Side-chain requirements of a minibinder for a DinB superfamily protein

A protein surface that mixes nonpolar side chains with arginines and exposed backbone poses two chemical problems at once. A binder must displace water from the nonpolar groups while leaving the polar ones either solvated or suitably paired. Such a site was examined here on a DinB superfamily protein from unclassified Phycisphaerae, using a 63-residue minibinder. All structures and binding effects were predicted by computation, and none was measured.

The target sequence was: MHIAKSGITGSFASLQAVLGQLADVLAALNDEQYVRQPVGVIDGSFGGHVRHCLDHCESLCRGAASGLIDYDQRERGTPVETSRTAALAAIASIERSLAALDDAALTLPLRVTTLLAGDRAAITSDSSLGRELAFVLSHTVHHYALLAAICRTLGVPTPARFGFAPSTISYLDSPACAR

The starting binder was: MTEAQREFLKALIRHYLERIDVGDFPPDNGEESEQALLYRQNIAFEFGLTDEEFEELMNEVRQ

Modelled complex:
Amino acid sequence: MHIAKSGITGSFASLQAVLGQLADVLAALNDEQYVRQPVGVIDGSFGGHVRHCLDHCESLCRGAASGLIDYDQRERGTPVETSRTAALAAIASIERSLAALDDAALTLPLRVTTLLAGDRAAITSDSSLGRELAFVLSHTVHHYALLAAICRTLGVPTPARFGFAPSTISYLDSPACAR
Amino acid sequence: MTEAQREFLKALIRHYLERIDVGDFPPDNGEESEQALLYRQNIAFEFGLTDEEFEELMNEVRQ
């Protein structure tokens, strides 16, 4: 029996939607704004926060394939932090990986490795793809609050509901909220 | 705190208040949700604010 490739459905569509919002914000910025270092205000440029979010998403996608996630192991020196075009390409790559997943994958067992302190203390914990998806969504929403604040200080518009929790967005779009 | 830091923090607090207004942090038994409390505490920690300084900025944003 051949099963047609599943499109984006259910819980992974939430991460796709959040990535689409980021792509819209990236289109609204210019290159100087993307890399500007807000010295004495906040650590990291807009691009630095974007790279951090996308690293977590990429780790999630690799974990779905391998069964192991290490959020601290990431490719260094990529252009995502300094190039909006590279960030958009990374988003597209993540979206392609997510398109192969559906809610049946949420129960996939995973091992997660975390560095605790210093150069010695790594632990590995049991988890599931669904739990790690929830973590990556929450982590991304947190960073989007910082990005929204940056955009506000720059006078750059953000999409409606940018940085809101996916469950809240679903509620706000429901007929019950229209009152 | 510099004026630039202050304006950024006010922008961040405005976003936090918008999240509250749309129900991102529903109350727990009539009290502030644990998620909202942790979020406020993380902002205060990241920027070295006392609770009093955070409340002052929040009141300015609400004006």

In the starting model, the binder's first helix supplied most of the interface. Its Q5 and F8 met the target loop spanning G40 to I42, and its F8, A11, L12 and H15 lay along the target helix from A145 to T153. Binder E18 formed a salt bridge with target R152, while binder R19, V22 and D24 gathered around target F164.

The first mutation, L12V, was predicted to be detrimental to binding relative to the starting design. Binder L12 had rested against target A145, L146 and A149, and no reliable pose was found with valine. The shorter side chain probably could not reach across this nonpolar patch.

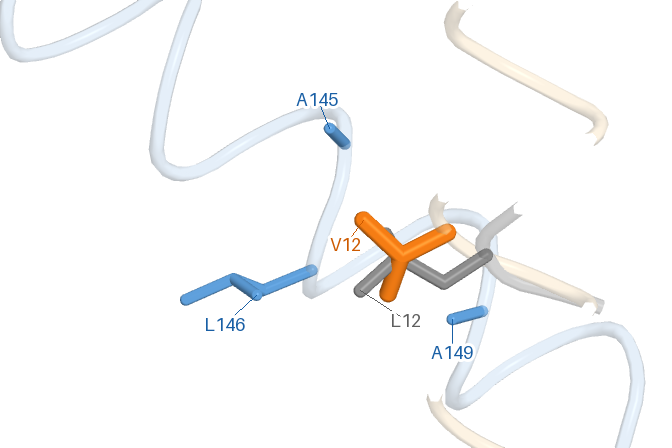
Binder mutation L12V beside target A145, L146 and A149, with the old side chain in gray, the new one in orange and target residues in blue. In every panel, a dashed line is a polar contact in that particular model; the description keeps to bonds found in a majority of the models.

The binder with F8E and G23A was expected to bind far less avidly than the starting design. Binder F8 had nestled among target V41, I42, A149, I150 and T153, whereas binder G23 only grazed target T168. The variant could not be placed with confidence. Burying a carboxylate in a largely nonpolar pocket was the likelier cost, although the mutations were not separated.

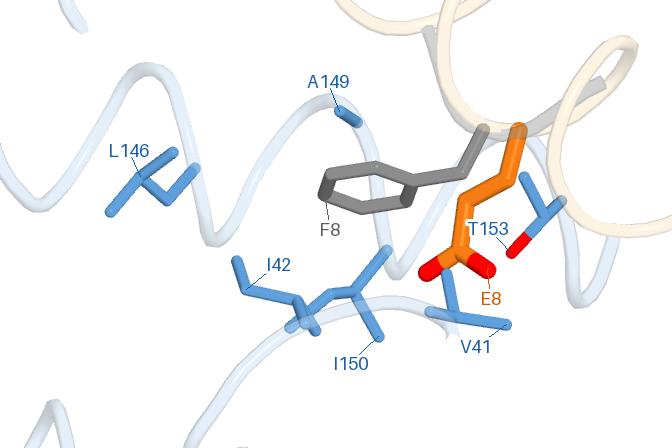
F8E, overlaid on the earlier pose, with target V41, I42, L146, A149, I150 and T153.

In comparison to the starting design, the binder carrying F8V and R14K showed a large predicted loss of affinity. Its bound position was uncertain. Lysine preserved the positive charge that binder R14 had held near target R152, while valine removed much of the bulk at position 8, suggesting that nonpolar character alone was insufficient there.

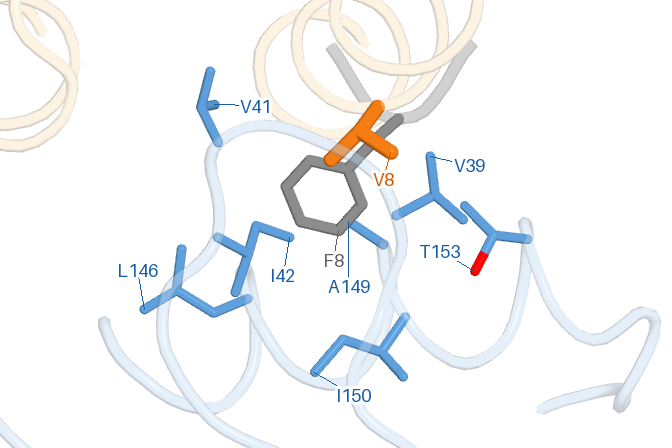
F8V among target V39, V41, I42, L146, A149, I150 and T153.

When A4Q and F8L were introduced, the starting design remained by far the better predicted binder. Binder A4 had only brushed target V41, and again no dependable pose emerged. Leucine is larger than valine but may still have been a poor substitute for the flat phenyl ring. A contribution from the glutamine could not be excluded.

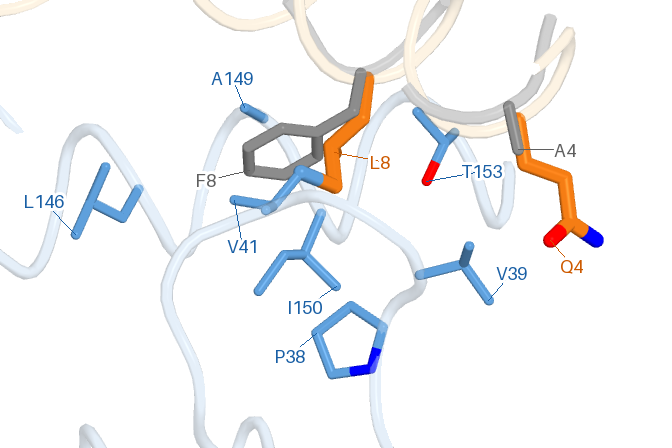
F8L and A4Q near target P38, V39, V41, L146, A149, I150 and T153.

L12I was judged likely to weaken binding relative to the starting design. No convincing pose replaced the packing of binder L12 on target A145, L146 and A149. Since isoleucine matches leucine in size, reach alone seemed an incomplete explanation for this position. Both isoleucine and valine branch next to the backbone, which may have suited the patch or the binder helix less well.

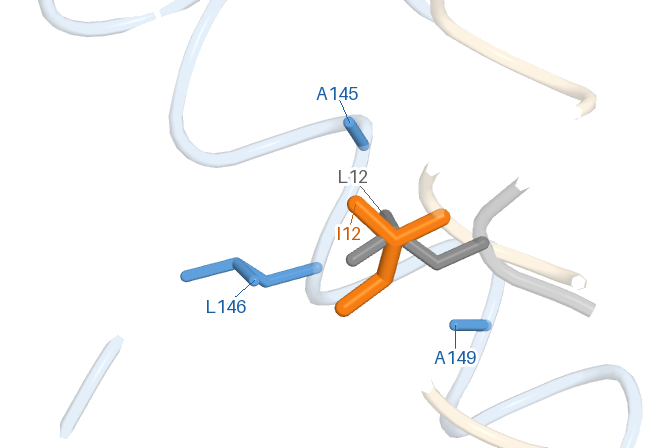
L12I facing target A145, L146 and A149.

A design with A4R, F8R, R14Q and V22L was expected to bind much less avidly than the starting binder. Previously, binder A4 had bordered target V41, binder R14 had adjoined target R152, and binder V22 had touched target F164, T168 and L172. The new contacts could not be established. A charge in place of binder F8 was a plausible cause, but the individual effects were unresolved.

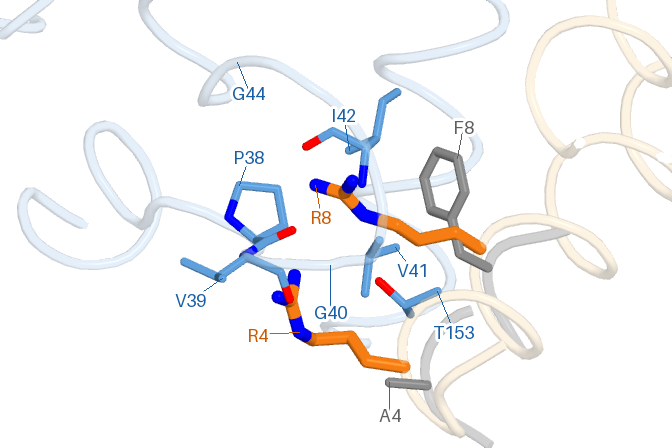
F8R and A4R, overlaid on the earlier pose, with target P38 to I42, G44 and T153.

Compared with the starting design, the binder carrying E7D, F8M, L12F and V22R showed a steep fall in computed affinity. It had no well-defined pose. Binder E7 had scarcely reached target T153, but the other mutations all altered nonpolar contacts. Flexible methionine, bulkier phenylalanine and charged arginine could each have disturbed the fit.

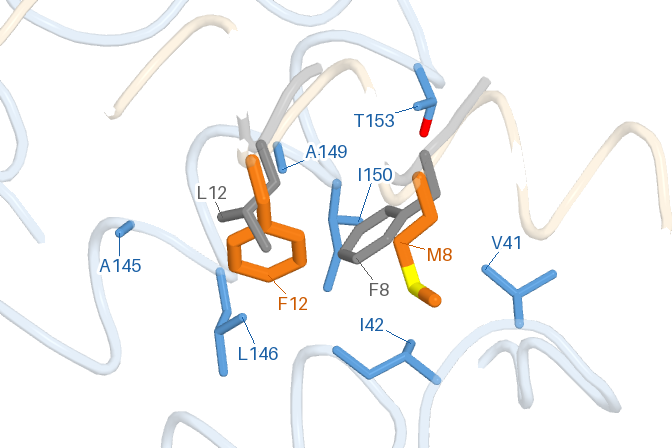
F8M and L12F, overlaid on the earlier pose, with target V41, I42, A145, L146, A149, I150 and T153.

With Q5K in place, the starting design was predicted to be outperformed by a wide margin. Binder Q5 had touched target G40 and V41 and formed a hydrogen bond to the G40 backbone, whereas lysine kept only the V41 contact. Its methylene chain is suited to lying against valine, but the contacts did not explain so large a gain. This became the best design so far, and Q5K was carried forward.

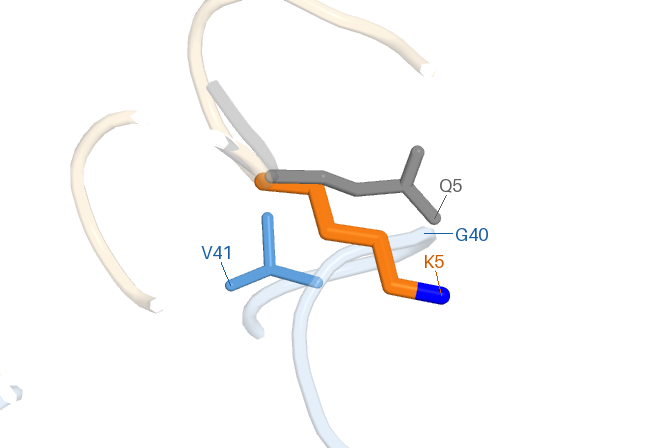
Q5K next to target G40 and V41.

Adding F8E and Y39H was predicted to be strongly detrimental relative to the best design so far. Binder F8 had still been enclosed by target V41, I42, A149 and I150, while binder Y39, on the second helix, had only skimmed target H142 and A145. No trustworthy pose was obtained. Glutamate at position 8 had now fared poorly with different partner mutations, strengthening the inference that it was responsible.

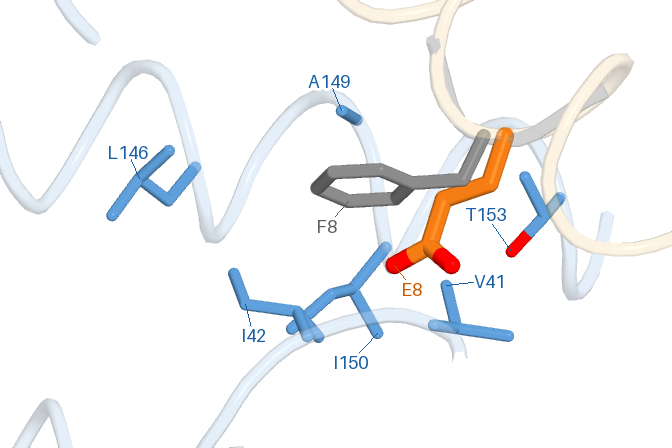
F8E, superimposed on the earlier pose, amid target V41, I42, L146, A149, I150 and T153.

The binder with T2S, E7K, G30S and E46Q was expected to bind more avidly than the best design so far. Unlike the glutamate it replaced, binder K7 lay against target T153 and donated a hydrogen bond to its backbone. Binder positions 2 and 46 remained marginal, near target G40 and target H142 and L146 respectively, and position 30 made no lasting contact. Binder H15 gained a hydrogen bond to the backbone of target G163 but lost contact with target A148. Lysine offered the most visible explanation, though its effect was not isolated. All four mutations were retained.

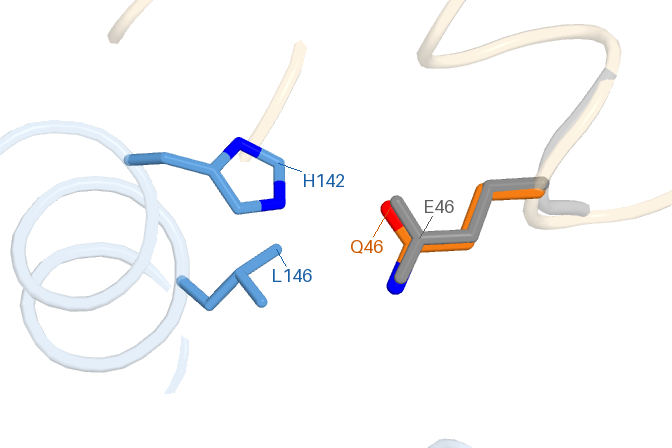
E46Q near target H142 and L146.

Against the best design so far, the binder carrying P26D showed a large loss of predicted affinity. Neither residue at this binder loop position consistently touched the target, and the renewed contact between binder H15 and target A148 did not account for the result. Proline restricts the backbone and may have held the loop bearing binder D24 in a useful shape.

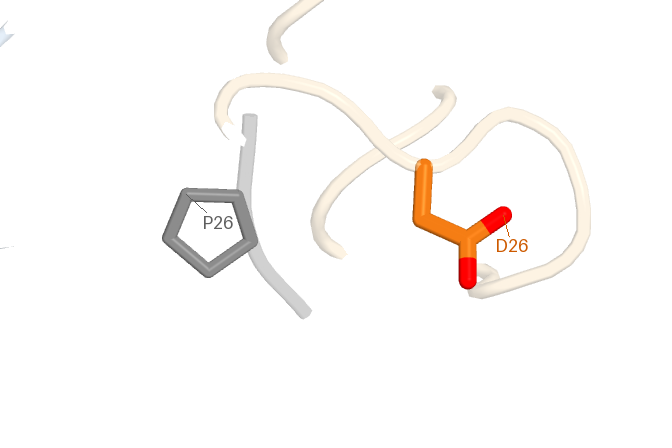
P26D, with the old binder overlaid on the new pose and no target residue close enough to be drawn.

When A11D was made, the best design so far remained much the stronger predicted binder. Binder A11 had fitted against target A149 and R152, and aspartate kept only the latter contact, without forming a salt bridge. Binder K7 lost its hold on target T153, and binder L12 parted from target A149. New hydrogen bonds, from binder H15 to the target F162 backbone and from binder Y39 to target H142, evidently did not compensate. The larger, charged residue probably prevented the helices from approaching closely.

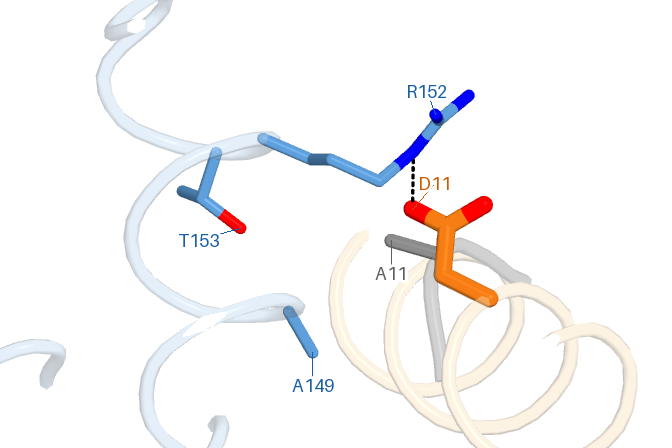
A11D opposite target A149, R152 and T153.

R14Q and V22A together were predicted to be beneficial relative to the best design so far. Glutamine preserved the contact with target R152 while removing a neighbouring positive charge, which plausibly eased repulsion. Alanine still touched target F164 but no longer reached T168 or L172. Binder D24 exchanged its hydrogen bond to target T168 for a salt bridge with target R161. Binder H15 regained target A148, and its hydrogen bond moved from the backbone of target G163 to that of F162. Neither mutation could be credited alone, and both were kept.

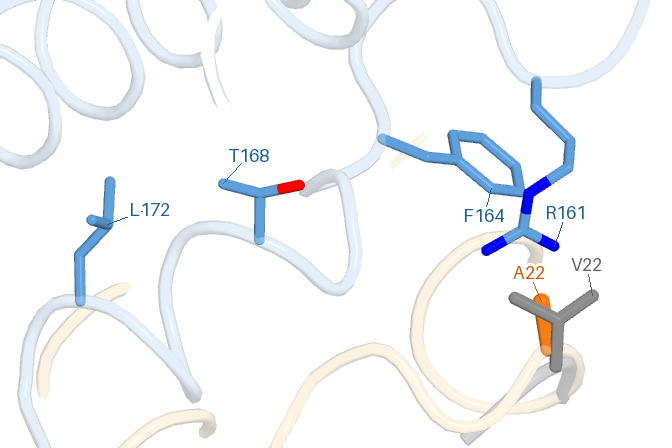
V22A with target R161, F164, T168 and L172.

The binder with A4M, E18I, D24Y and Y39R was expected to bind far less avidly than the best design so far. The mutations removed the binder carboxylates that had paired with target R152 and R161, and the modelled pose changed. Binder I18 now met target A92 and R96, and binder Y24 met target I8, Q16 and A17. Binder position 4 shifted its glancing contact from target V41 to D31 and T85, while position 39 lost its faint contact with target A145. The salt bridges may have helped to specify the original site, although the other changes could also have contributed.

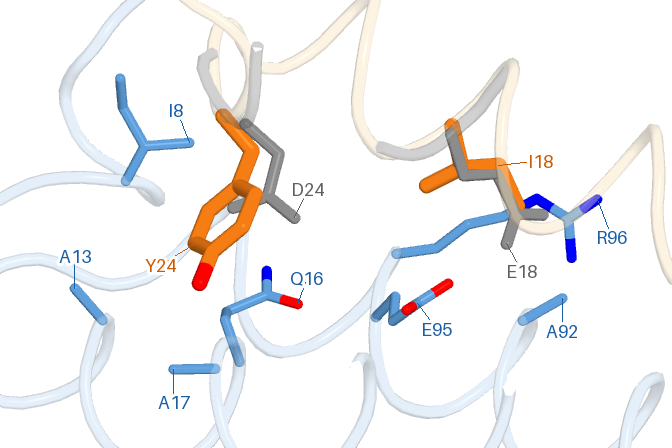
D24Y and E18I, with the old binder overlaid on the new pose, beside target I8, A13, Q16, A17, A92, E95 and R96.

In comparison to the best design so far, the binder carrying K5F, L12Y, R19N and A22L showed a severe loss of modelled affinity. Binder K5 had contacted target V41, and binder R19 and A22 had flanked target F164, but the variant gave no reliable arrangement. Tyrosine may have been too bulky for the patch that binder L12 had covered, though the loss could not be assigned to one mutation.

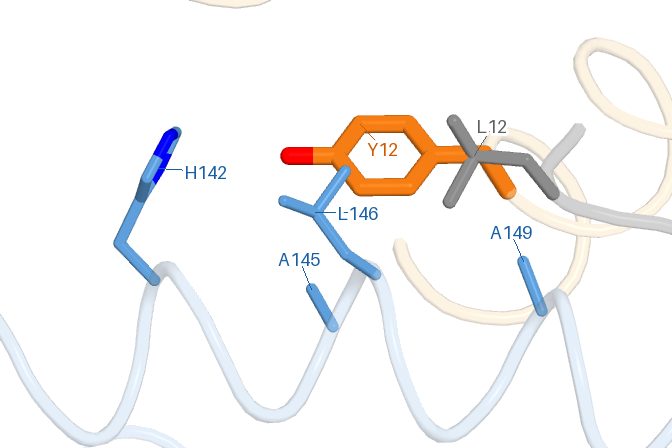
L12Y beside target H142, A145, L146 and A149.

With E32P, the best design so far was roughly matched as a predicted binder. Neither glutamate nor proline made a persistent target contact from this binder loop position, consistent with a neutral change. The mutation was not adopted.

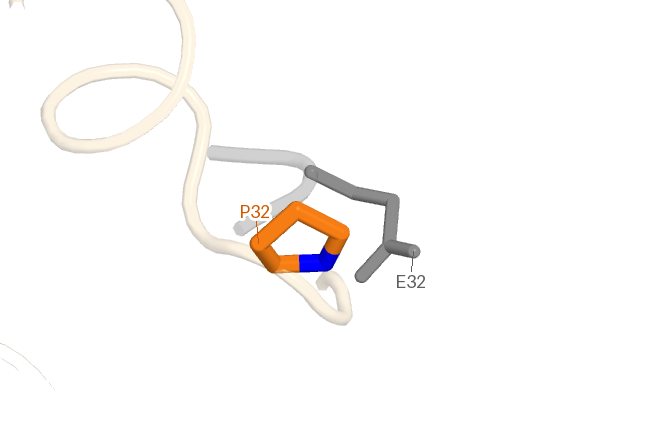
E32P, with no target residue near enough to be drawn.

The best design overall therefore carried T2S, Q5K, E7K, R14Q, V22A, G30S and E46Q. It was predicted to bind far better than the starting design, through a confidently modelled interface.

Its sequence was: MSEAKRKFLKALIQHYLERIDAGDFPPDNSEESEQALLYRQNIAFQFGLTDEEFEELMNEVRQ

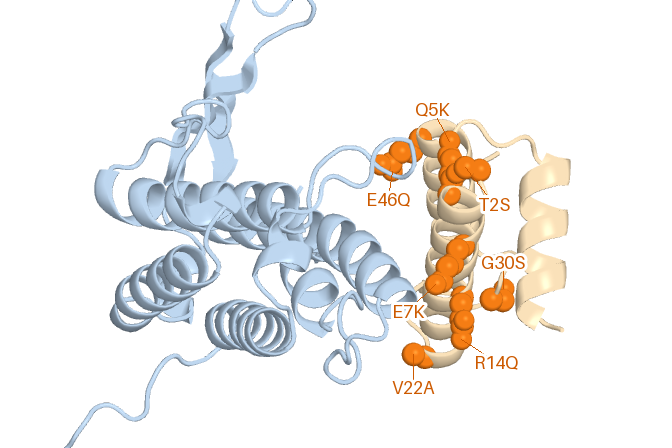
The final complex, with the target in pale blue, the binder in pale orange and side chains that differ from the start as orange spheres.

Taken together, the predictions favored a binder helix with a closely fitted nonpolar face: phenylalanine at position 8 among target V41, I42, A149 and I150, a small alanine at 11, and leucine at 12 over target A145, L146 and A149. Binder F47 supported this face, and binder H15 bonded to the target backbone, although neither was varied. At the rim, lysine was clearly favored at binder position 5, while lysine at 7, neutral glutamine at 14 and alanine at 22 were favored within combinations. Carboxylates at binder positions 18 and 24 complemented target R152 and R161, and binder R19, A22 and D24 covered target F164. The predictions argued against replacing the ring at binder position 8, placing aspartate at 11, using β-branched residues at 12, or exchanging P26 for aspartate, even though that proline lay outside the interface.